Nanobody design against a YmaF family protein

The target was a YmaF family protein from Eubacteriales, possibly a single domain of it: MENKLHSHSFAGKTSNTEDHIHQYSGKTDETSDQIGHIHYIEGSTTLEEGHVHYYRIATSPAIYVNGGHYHVYMGNANFAKNHVQILAGDTSFYKKN

The starting nanobody, numbered sequentially along the chain like the target, was: QVQLVESGGGSVQPGESLRLSCQASGRGPSIQLWAWYRQAPGKQRELVARIALLGRARYGDSAWGRFTISRDNTRNTVYLQMTSLNVEDTAVYYCNGIVFLNPETGEIVQYWGRGTQVTVSS

Modelled complex:
Amino acid sequence: MENKLHSHSFAGKTSNTEDHIHQYSGKTDETSDQIGHIHYIEGSTTLEEGHVHYYRIATSPAIYVNGGHYHVYMGNANFAKNHVQILAGDTSFYKKN
Amino acid sequence: QVQLVESGGGSVQPGESLRLSCQASGRGPSIQLWAWYRQAPGKQRELVARIALLGRARYGDSAWGRFTISRDNTRNTVYLQMTSLNVEDTAVYYCNGIVFLNPETGEIVQYWGRGTQVTVSS
């Protein structure tokens, strides 16, 4: 038996802070599909109001449904332009086999 | 402790609509992600729809194009609007709520309602 590495896609809009939002998207890091595994979402937001935010946020452990799973996340992007913004969402579903 | 209570189930004819509701009550943090699951007799529980805190919704294959999930954060309530129901939609529908215990580590807890019956028959 071999543990395959996998990743999830993610995308969303940040909280509305200082009367603007950023968008974000990407793929998580790769890890094996062991019970209780987590991923990180990591990257930068779109450029809005002259700045971006960088983020690295841990997901929840895998939430299993019908032989596949997804993750949820909530966290702050870095402080920039005198504010922070929140990323809160979920990842794409990964179906084993 | 958070308690989830579903309502709005019932018996309808094919082609009709139903709106399910689920409300969180009790002491605890707000629900970060809501989901609806269903389980028909002899089948495994399946994810119907989920909606994240900031409003992004995702749907399972069974709900494609016919169901809409929404949330009202001021009432701690999630809804499932079901249209164009058919006999294969007959199931017990469960709401599920996810709360972060520690967002920095990703640790969560899940809450489940006891379910509401939806029956579609001619």

Every structure and binding outcome described here was predicted by computation rather than measured.

In round 1, with Arg50→Tyr, Leu53→Ile and Arg58→Tyr in place, predicted binding fell sharply from that of the starting sequence. Both CDR2 arginines had formed salt bridges with the target's Asp90, and Leu53 had rested against target Ala88. The variant could not be placed reliably on the target. Losing the positive charges around Asp90 was a plausible cause, though the mutations were not separated.

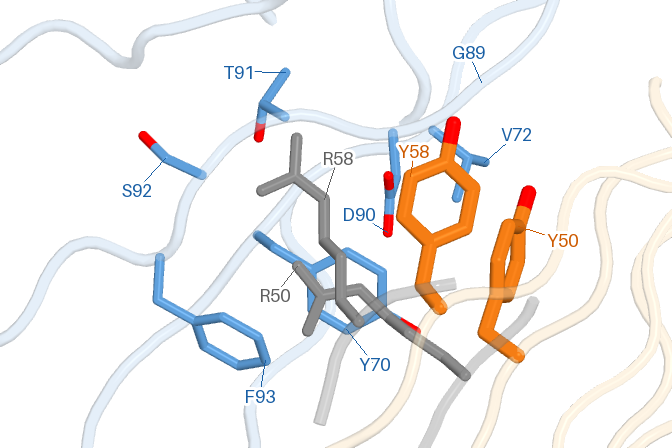
Binder Arg50→Tyr and Arg58→Tyr near target Tyr70, Asp90 and Thr91, with old side chains in gray, new ones in orange and target residues in blue. These views use one predicted model apiece and draw its polar contacts as dashes; the text counts only contacts that most of the models share.

For the Gly106→His variant of round 2, we expected stronger binding than for the parent sequence. The CDR3 glycine had only grazed the target loop from Thr59 to Pro61, whereas histidine packed against Thr59. The added side-chain surface may have explained the gain, and this variant became the parent sequence.

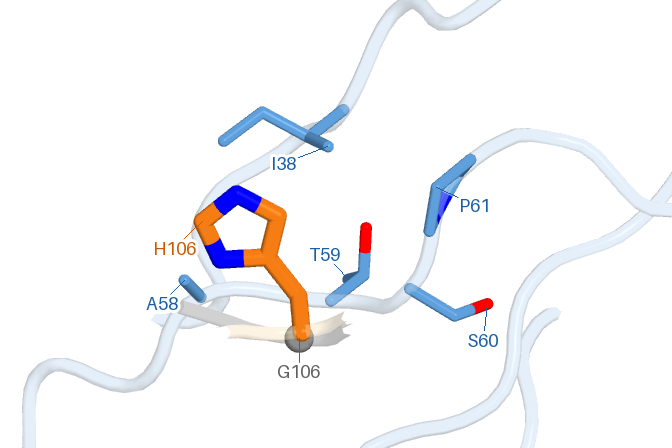
Binder Gly106→His beside target Ala58, Thr59, Ser60 and Pro61.

In round 3, computed affinity following Arg50→Tyr and Ala52→Gly turned out far lower, and no dependable binding arrangement emerged. Besides pairing with the target's Asp90, Arg50 had lain against its Tyr70 and hydrogen-bonded to its Thr91 backbone. Tyrosine could not supply the charge, while glycine removed the methyl group that had met target Gly89. Either loss could have contributed.

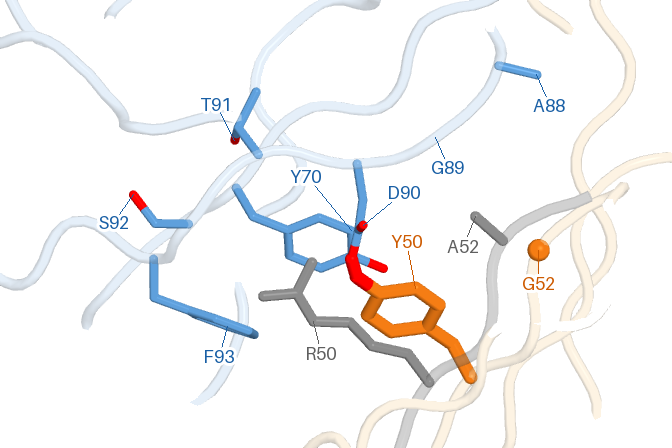
Binder Arg50→Tyr and Ala52→Gly near target Tyr70, Gly89 and Asp90.

Round 4 combined Leu33→His, Ala52→Tyr and Arg58→Tyr, and the prediction was for greatly weakened binding. Leu33, in CDR1, had sat against the target's Tyr70, Val72 and Asp90. The mutations made that site more polar, put a large ring where alanine had fitted, and removed a salt bridge. With no convincing model of the complex, their effects could not be told apart.

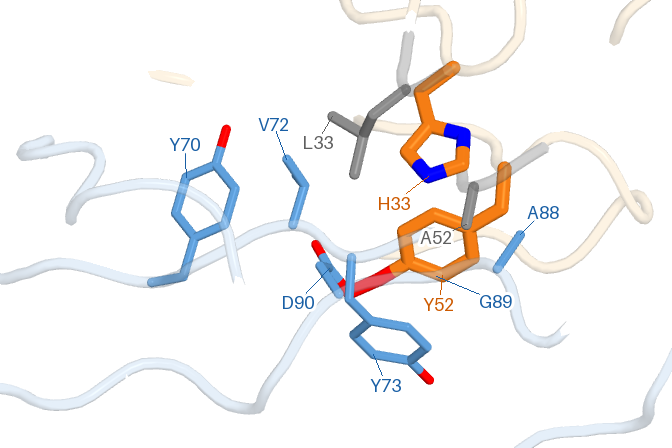
Binder Leu33→His and Ala52→Tyr near target Tyr70, Val72, Gly89 and Asp90.

With Leu33→Gly, Ala52→Gly and Ile108→Ala in place in round 5, modelled binding was much weaker than for the parent sequence. All three mutations trimmed nonpolar side chains, including the CDR3 isoleucine that had covered the target's Ser60 and Ile63. The binder found no well-defined position, perhaps because too much packing surface was gone.

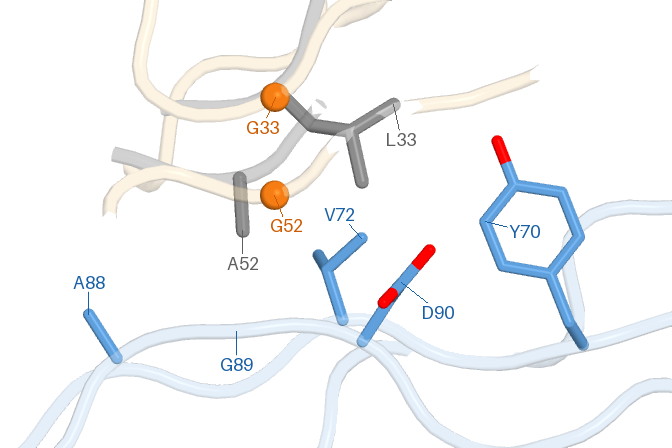
Binder Leu33→Gly and Ala52→Gly near target Val72, Gly89 and Asp90.

In round 6, modeling suggested that the binder retained its affinity upon Pro103→Arg. Neither residue touched the target consistently at this CDR3 position, which fitted the neutral result. The parent sequence was kept.

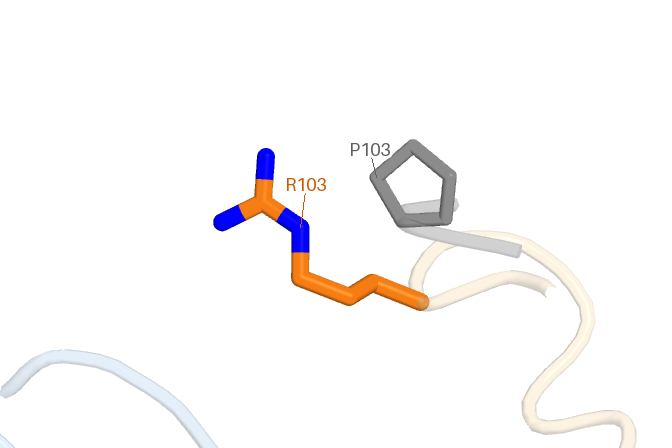
Binder Pro103→Arg, with no target residue close enough to be drawn.

With Gln32→Ala and Arg58→His in place in round 7, predicted binding stayed level. Position 32 gave up its packing on the target's Met74 and merely brushed Val72. His58 replaced the salt bridge to target Asp90 with a hydrogen bond, and binder Arg56 gained one to the target's Ala11 backbone. These polar contacts may have offset the losses, but neither mutation was carried forward.

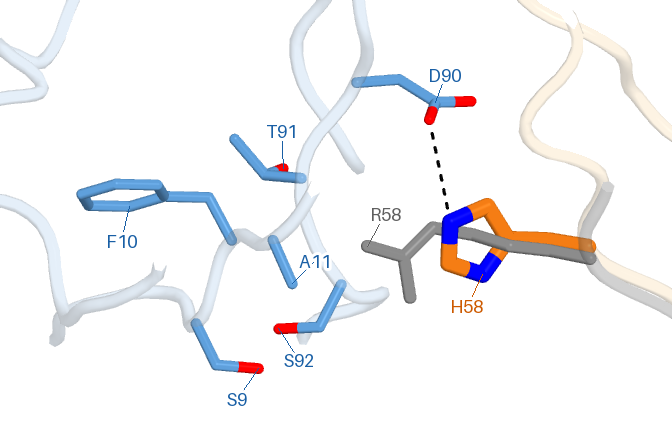
Binder Arg58→His near target Ser9, Ala11 and Asp90.

For the Ala52→Ser variant of round 8, we expected weaker binding than for the parent sequence. Serine lay against the target's Gly89 just as alanine had, so the contacts did not explain the decline. The mutation was set aside.

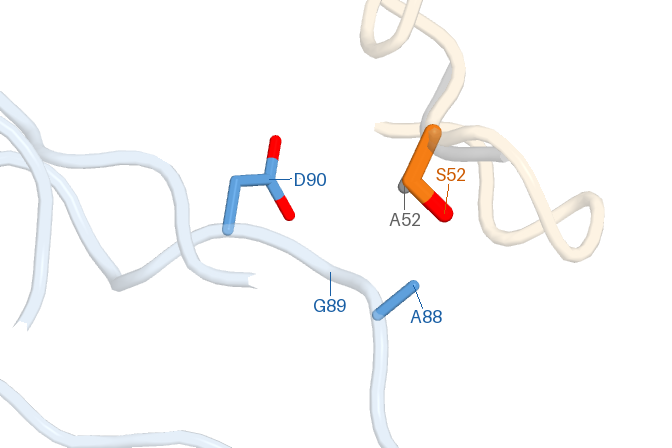
Binder Ala52→Ser beside target Ala88, Gly89 and Asp90.

In round 9, computed affinity following Phe100→Leu turned out lower. Leucine kept this CDR3 position's contacts with the target's Val72, Tyr73 and Met74, and also reached Ser60. The flat aromatic ring probably fitted this stretch of strand better than a branched side chain, even though it touched fewer residues.

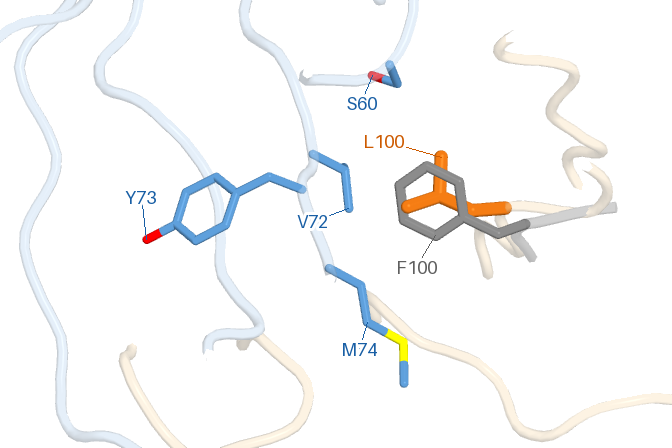
Binder Phe100→Leu near target Ser60, Val72, Tyr73 and Met74.

Round 10 introduced Leu33→His, Arg56→Met and Ile108→Asn, and binding was predicted to be much weakened. His33 stayed against the target's Tyr70 and Val72 and hydrogen-bonded to Asp90, while Met56 touched target Ala11 and Gly12. Asn108, however, lost the target's Ile63 and only skimmed Ser60 and Pro61. Making two hydrophobic positions polar may have cost more than the new contacts returned.

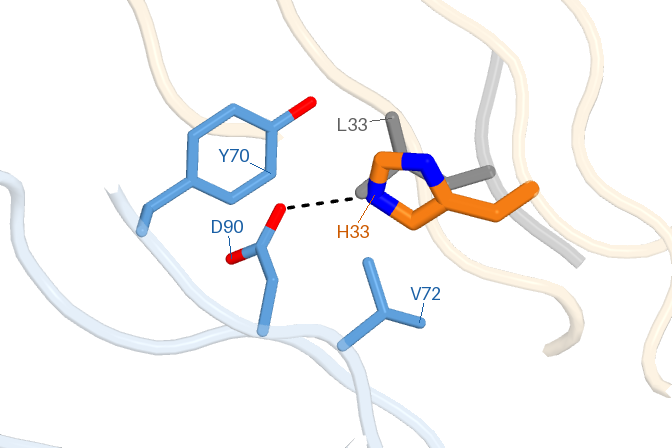
Binder Leu33→His near target Tyr70, Val72 and Asp90.

With Leu54→Phe and Pro103→Arg in place in round 11, modelled binding was stronger than for the parent sequence. Leu54, in CDR2, had touched the target's Thr14 and Ala88, and the larger ring also reached Ser15 and Ile86. Arg103 hydrogen-bonded to target Asn76, and binder Gln32 gained hydrogen bonds to the backbone of target Tyr73 and Gly89. Since Pro103→Arg alone had been neutral, Phe54 was the likelier source of the gain, although the two may have cooperated. Both entered the parent sequence.

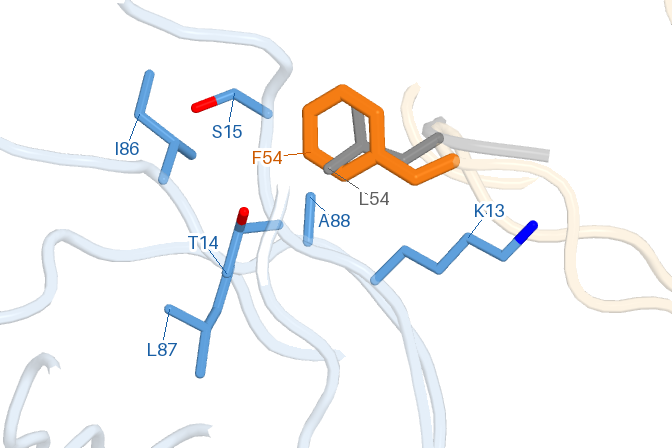
Binder Leu54→Phe near target Thr14, Ser15, Ile86 and Ala88.

In round 12, modeling suggested that affinity was essentially unchanged upon Ser30→Ile. This CDR1 position had no lasting contact with the target in either form, so the added hydrophobic surface apparently went unused. A few contacts shifted elsewhere, and the parent sequence stayed as it was.

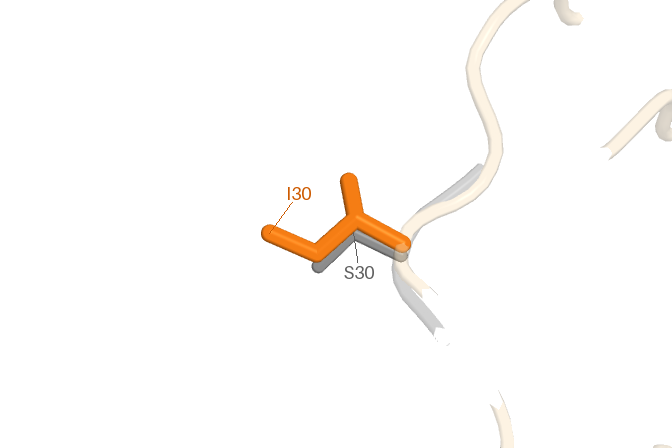
Binder Ser30→Ile, with no target residue near enough to be drawn.

With Arg56→Thr in place in round 13, predicted binding held steady. Arginine had made only glancing contact with the target's Ala11, and threonine settled against the neighbouring Gly12. Unlike the arginines at binder positions 50 and 58, this one had formed no salt bridge, which may be why it was replaceable. The mutation was not adopted.

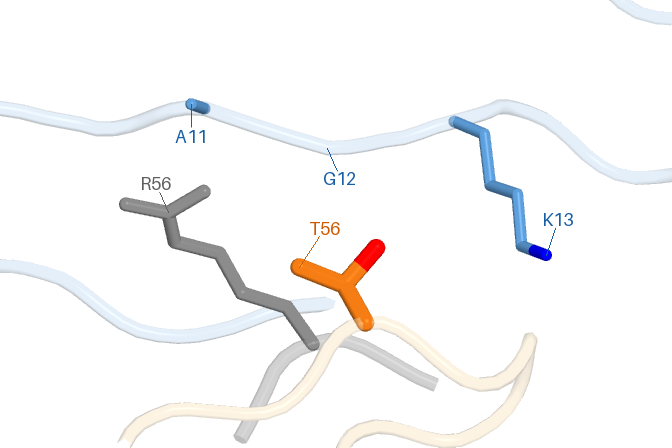
Binder Arg56→Thr beside target Ala11, Gly12 and Lys13.

For the round 14 variant, carrying Trp34→Phe, Ala52→Ser and His106→Gly, we expected stronger binding than for the parent sequence. Position 34 had no stable target contact before or after, and Ser52 kept the target's Gly89 but lost Asp90. Gly106 gave up the histidine's packing and backbone hydrogen bond at target Ala58, while binder Gln32 gained packing on target Met74 and Ala88.

These contacts did not readily explain the gain, particularly as Ser52 alone had been unfavorable and His106 favorable in earlier backgrounds. Phe34 might have repositioned the loops indirectly, but it was never tested alone. All three mutations were carried forward.

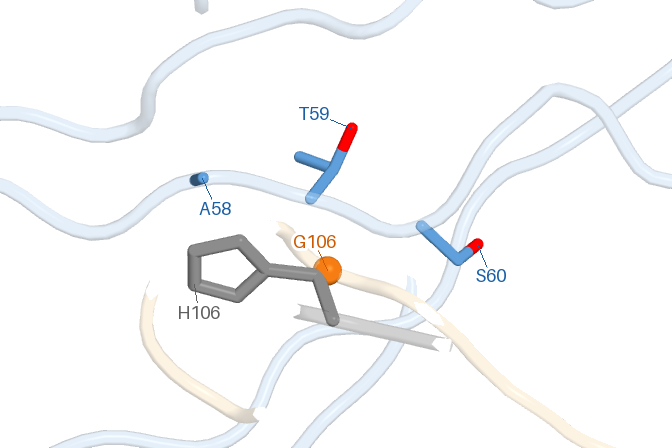
Binder His106→Gly beside target Ala58, Thr59 and Ser60.

In round 15, computed affinity following Leu33→Met, Arg56→Phe and Arg103→Phe turned out far lower. Met33 kept the target's Val72 but traded Asp90 for Ala88 and Gly89. Phe56 touched target Lys13 instead of Ala11, and Phe103 lay on target Met74 as the arginine had. Binder Gln32 lost its backbone hydrogen bonds and its contact with target Ala88, suggesting a disturbed CDR1 fit that could not be assigned to one mutation.

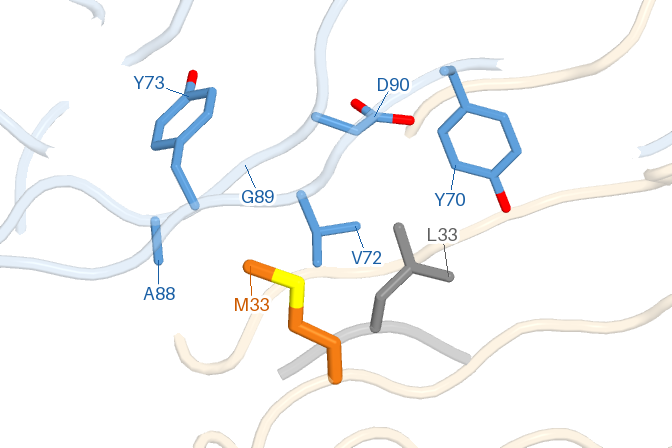
Binder Leu33→Met near target Val72, Ala88, Gly89 and Asp90.

Round 16 tested Ile108→Asn alone, and the prediction was for severely weakened binding, with no reliable placement on the target. Isoleucine had packed against the target's Ser60 and Ile63, and a polar amide was probably a poor substitute on that surface. Together with rounds 5 and 10, this pointed to a need for hydrophobic bulk here.

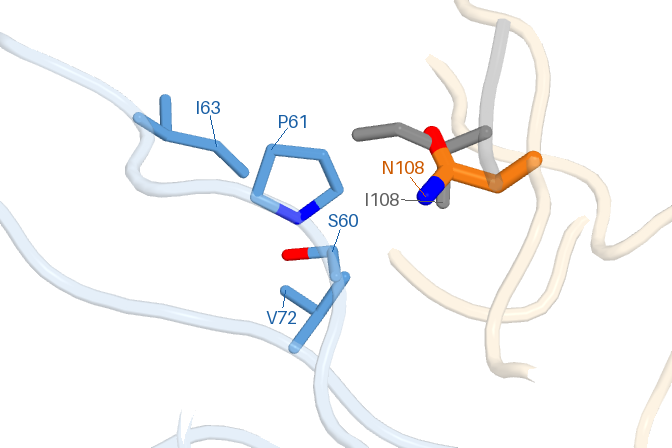
Binder Ile108→Asn near target Ser60, Pro61, Ile63 and Val72.

With Arg58→Leu in place in round 17, modelled binding was far weaker than for the parent sequence. The salt bridge and backbone hydrogen bond to the target's Asp90 gave way to a faint touch, and binder Gln32 again lost its hydrogen bonds. Histidine had kept a hydrogen bond to Asp90 in round 7, so a well-placed polar partner seemed to matter more than arginine itself.

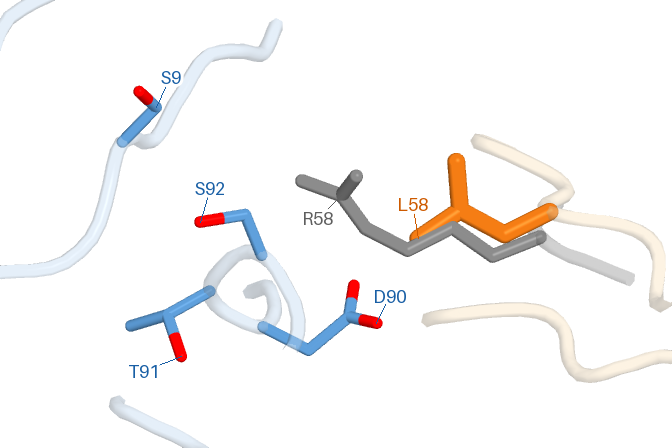
Binder Arg58→Leu near target Ser9, Asp90 and Thr91.

In round 18, modeling suggested that the binder lost much of its affinity upon Leu33→Arg. Arginine formed a salt bridge with the target's Asp90 and hydrogen-bonded to and packed against Tyr70, but it left Val72. The neighbouring binder Gln32 also lost its hydrogen bonds. A long, charged side chain apparently disrupted the fit that leucine had provided, despite its new polar contacts.

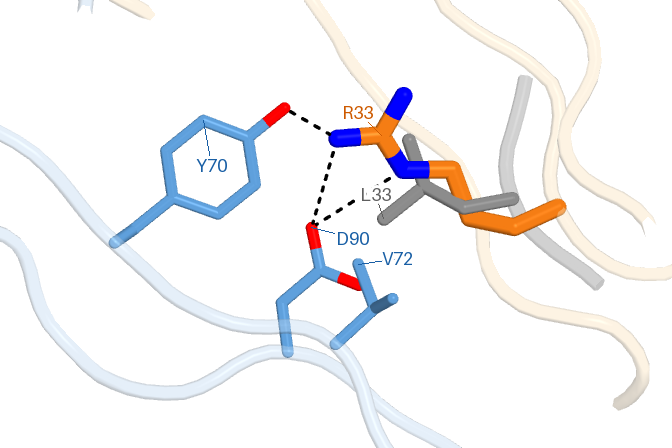
Binder Leu33→Arg near target Tyr70, Val72 and Asp90.

The best design was the round 14 variant, which differed from the start by Trp34→Phe, Ala52→Ser, Leu54→Phe and Pro103→Arg. It had a confidently modelled interface and was predicted to bind far better than the starting nanobody.

Its sequence was: QVQLVESGGGSVQPGESLRLSCQASGRGPSIQLFAWYRQAPGKQRELVARISLFGRARYGDSAWGRFTISRDNTRNTVYLQMTSLNVEDTAVYYCNGIVFLNRETGEIVQYWGRGTQVTVSS

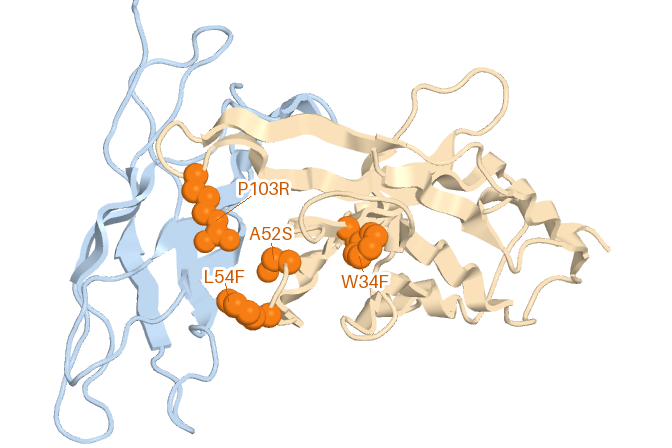
The final complex, with the target in pale blue, the binder in pale orange and side chains that differ from the start as orange spheres.

Overall, the predictions favored polar partners for the target's Asp90, surrounded by close hydrophobic packing. Binder Arg50 and Arg58 supplied the polar part, although Arg50 was only ever changed alongside other residues and histidine was tolerated at 58 in one combination. The packing came chiefly from binder Leu33 on target Val72, aromatic Phe100 along target Val72 to Met74, and Ile108 on target Ser60 and Ile63. Binder Phe54 appeared to suit the patch around target Thr14 and Ile86, and Gln32 hydrogen-bonded to the target backbone in the best design, though an earlier parent had tolerated its loss.

Binder positions 30, 56 and 103 each accepted a substitution with little predicted effect, while the preferences at 52 and 106 seemed to depend on the rest of the sequence. The predictions argued against replacing Leu33, even to gain a salt bridge, against removing the ring at 100, against a small or polar residue at 108, and against leaving the target's Asp90 without a polar partner at binder position 58.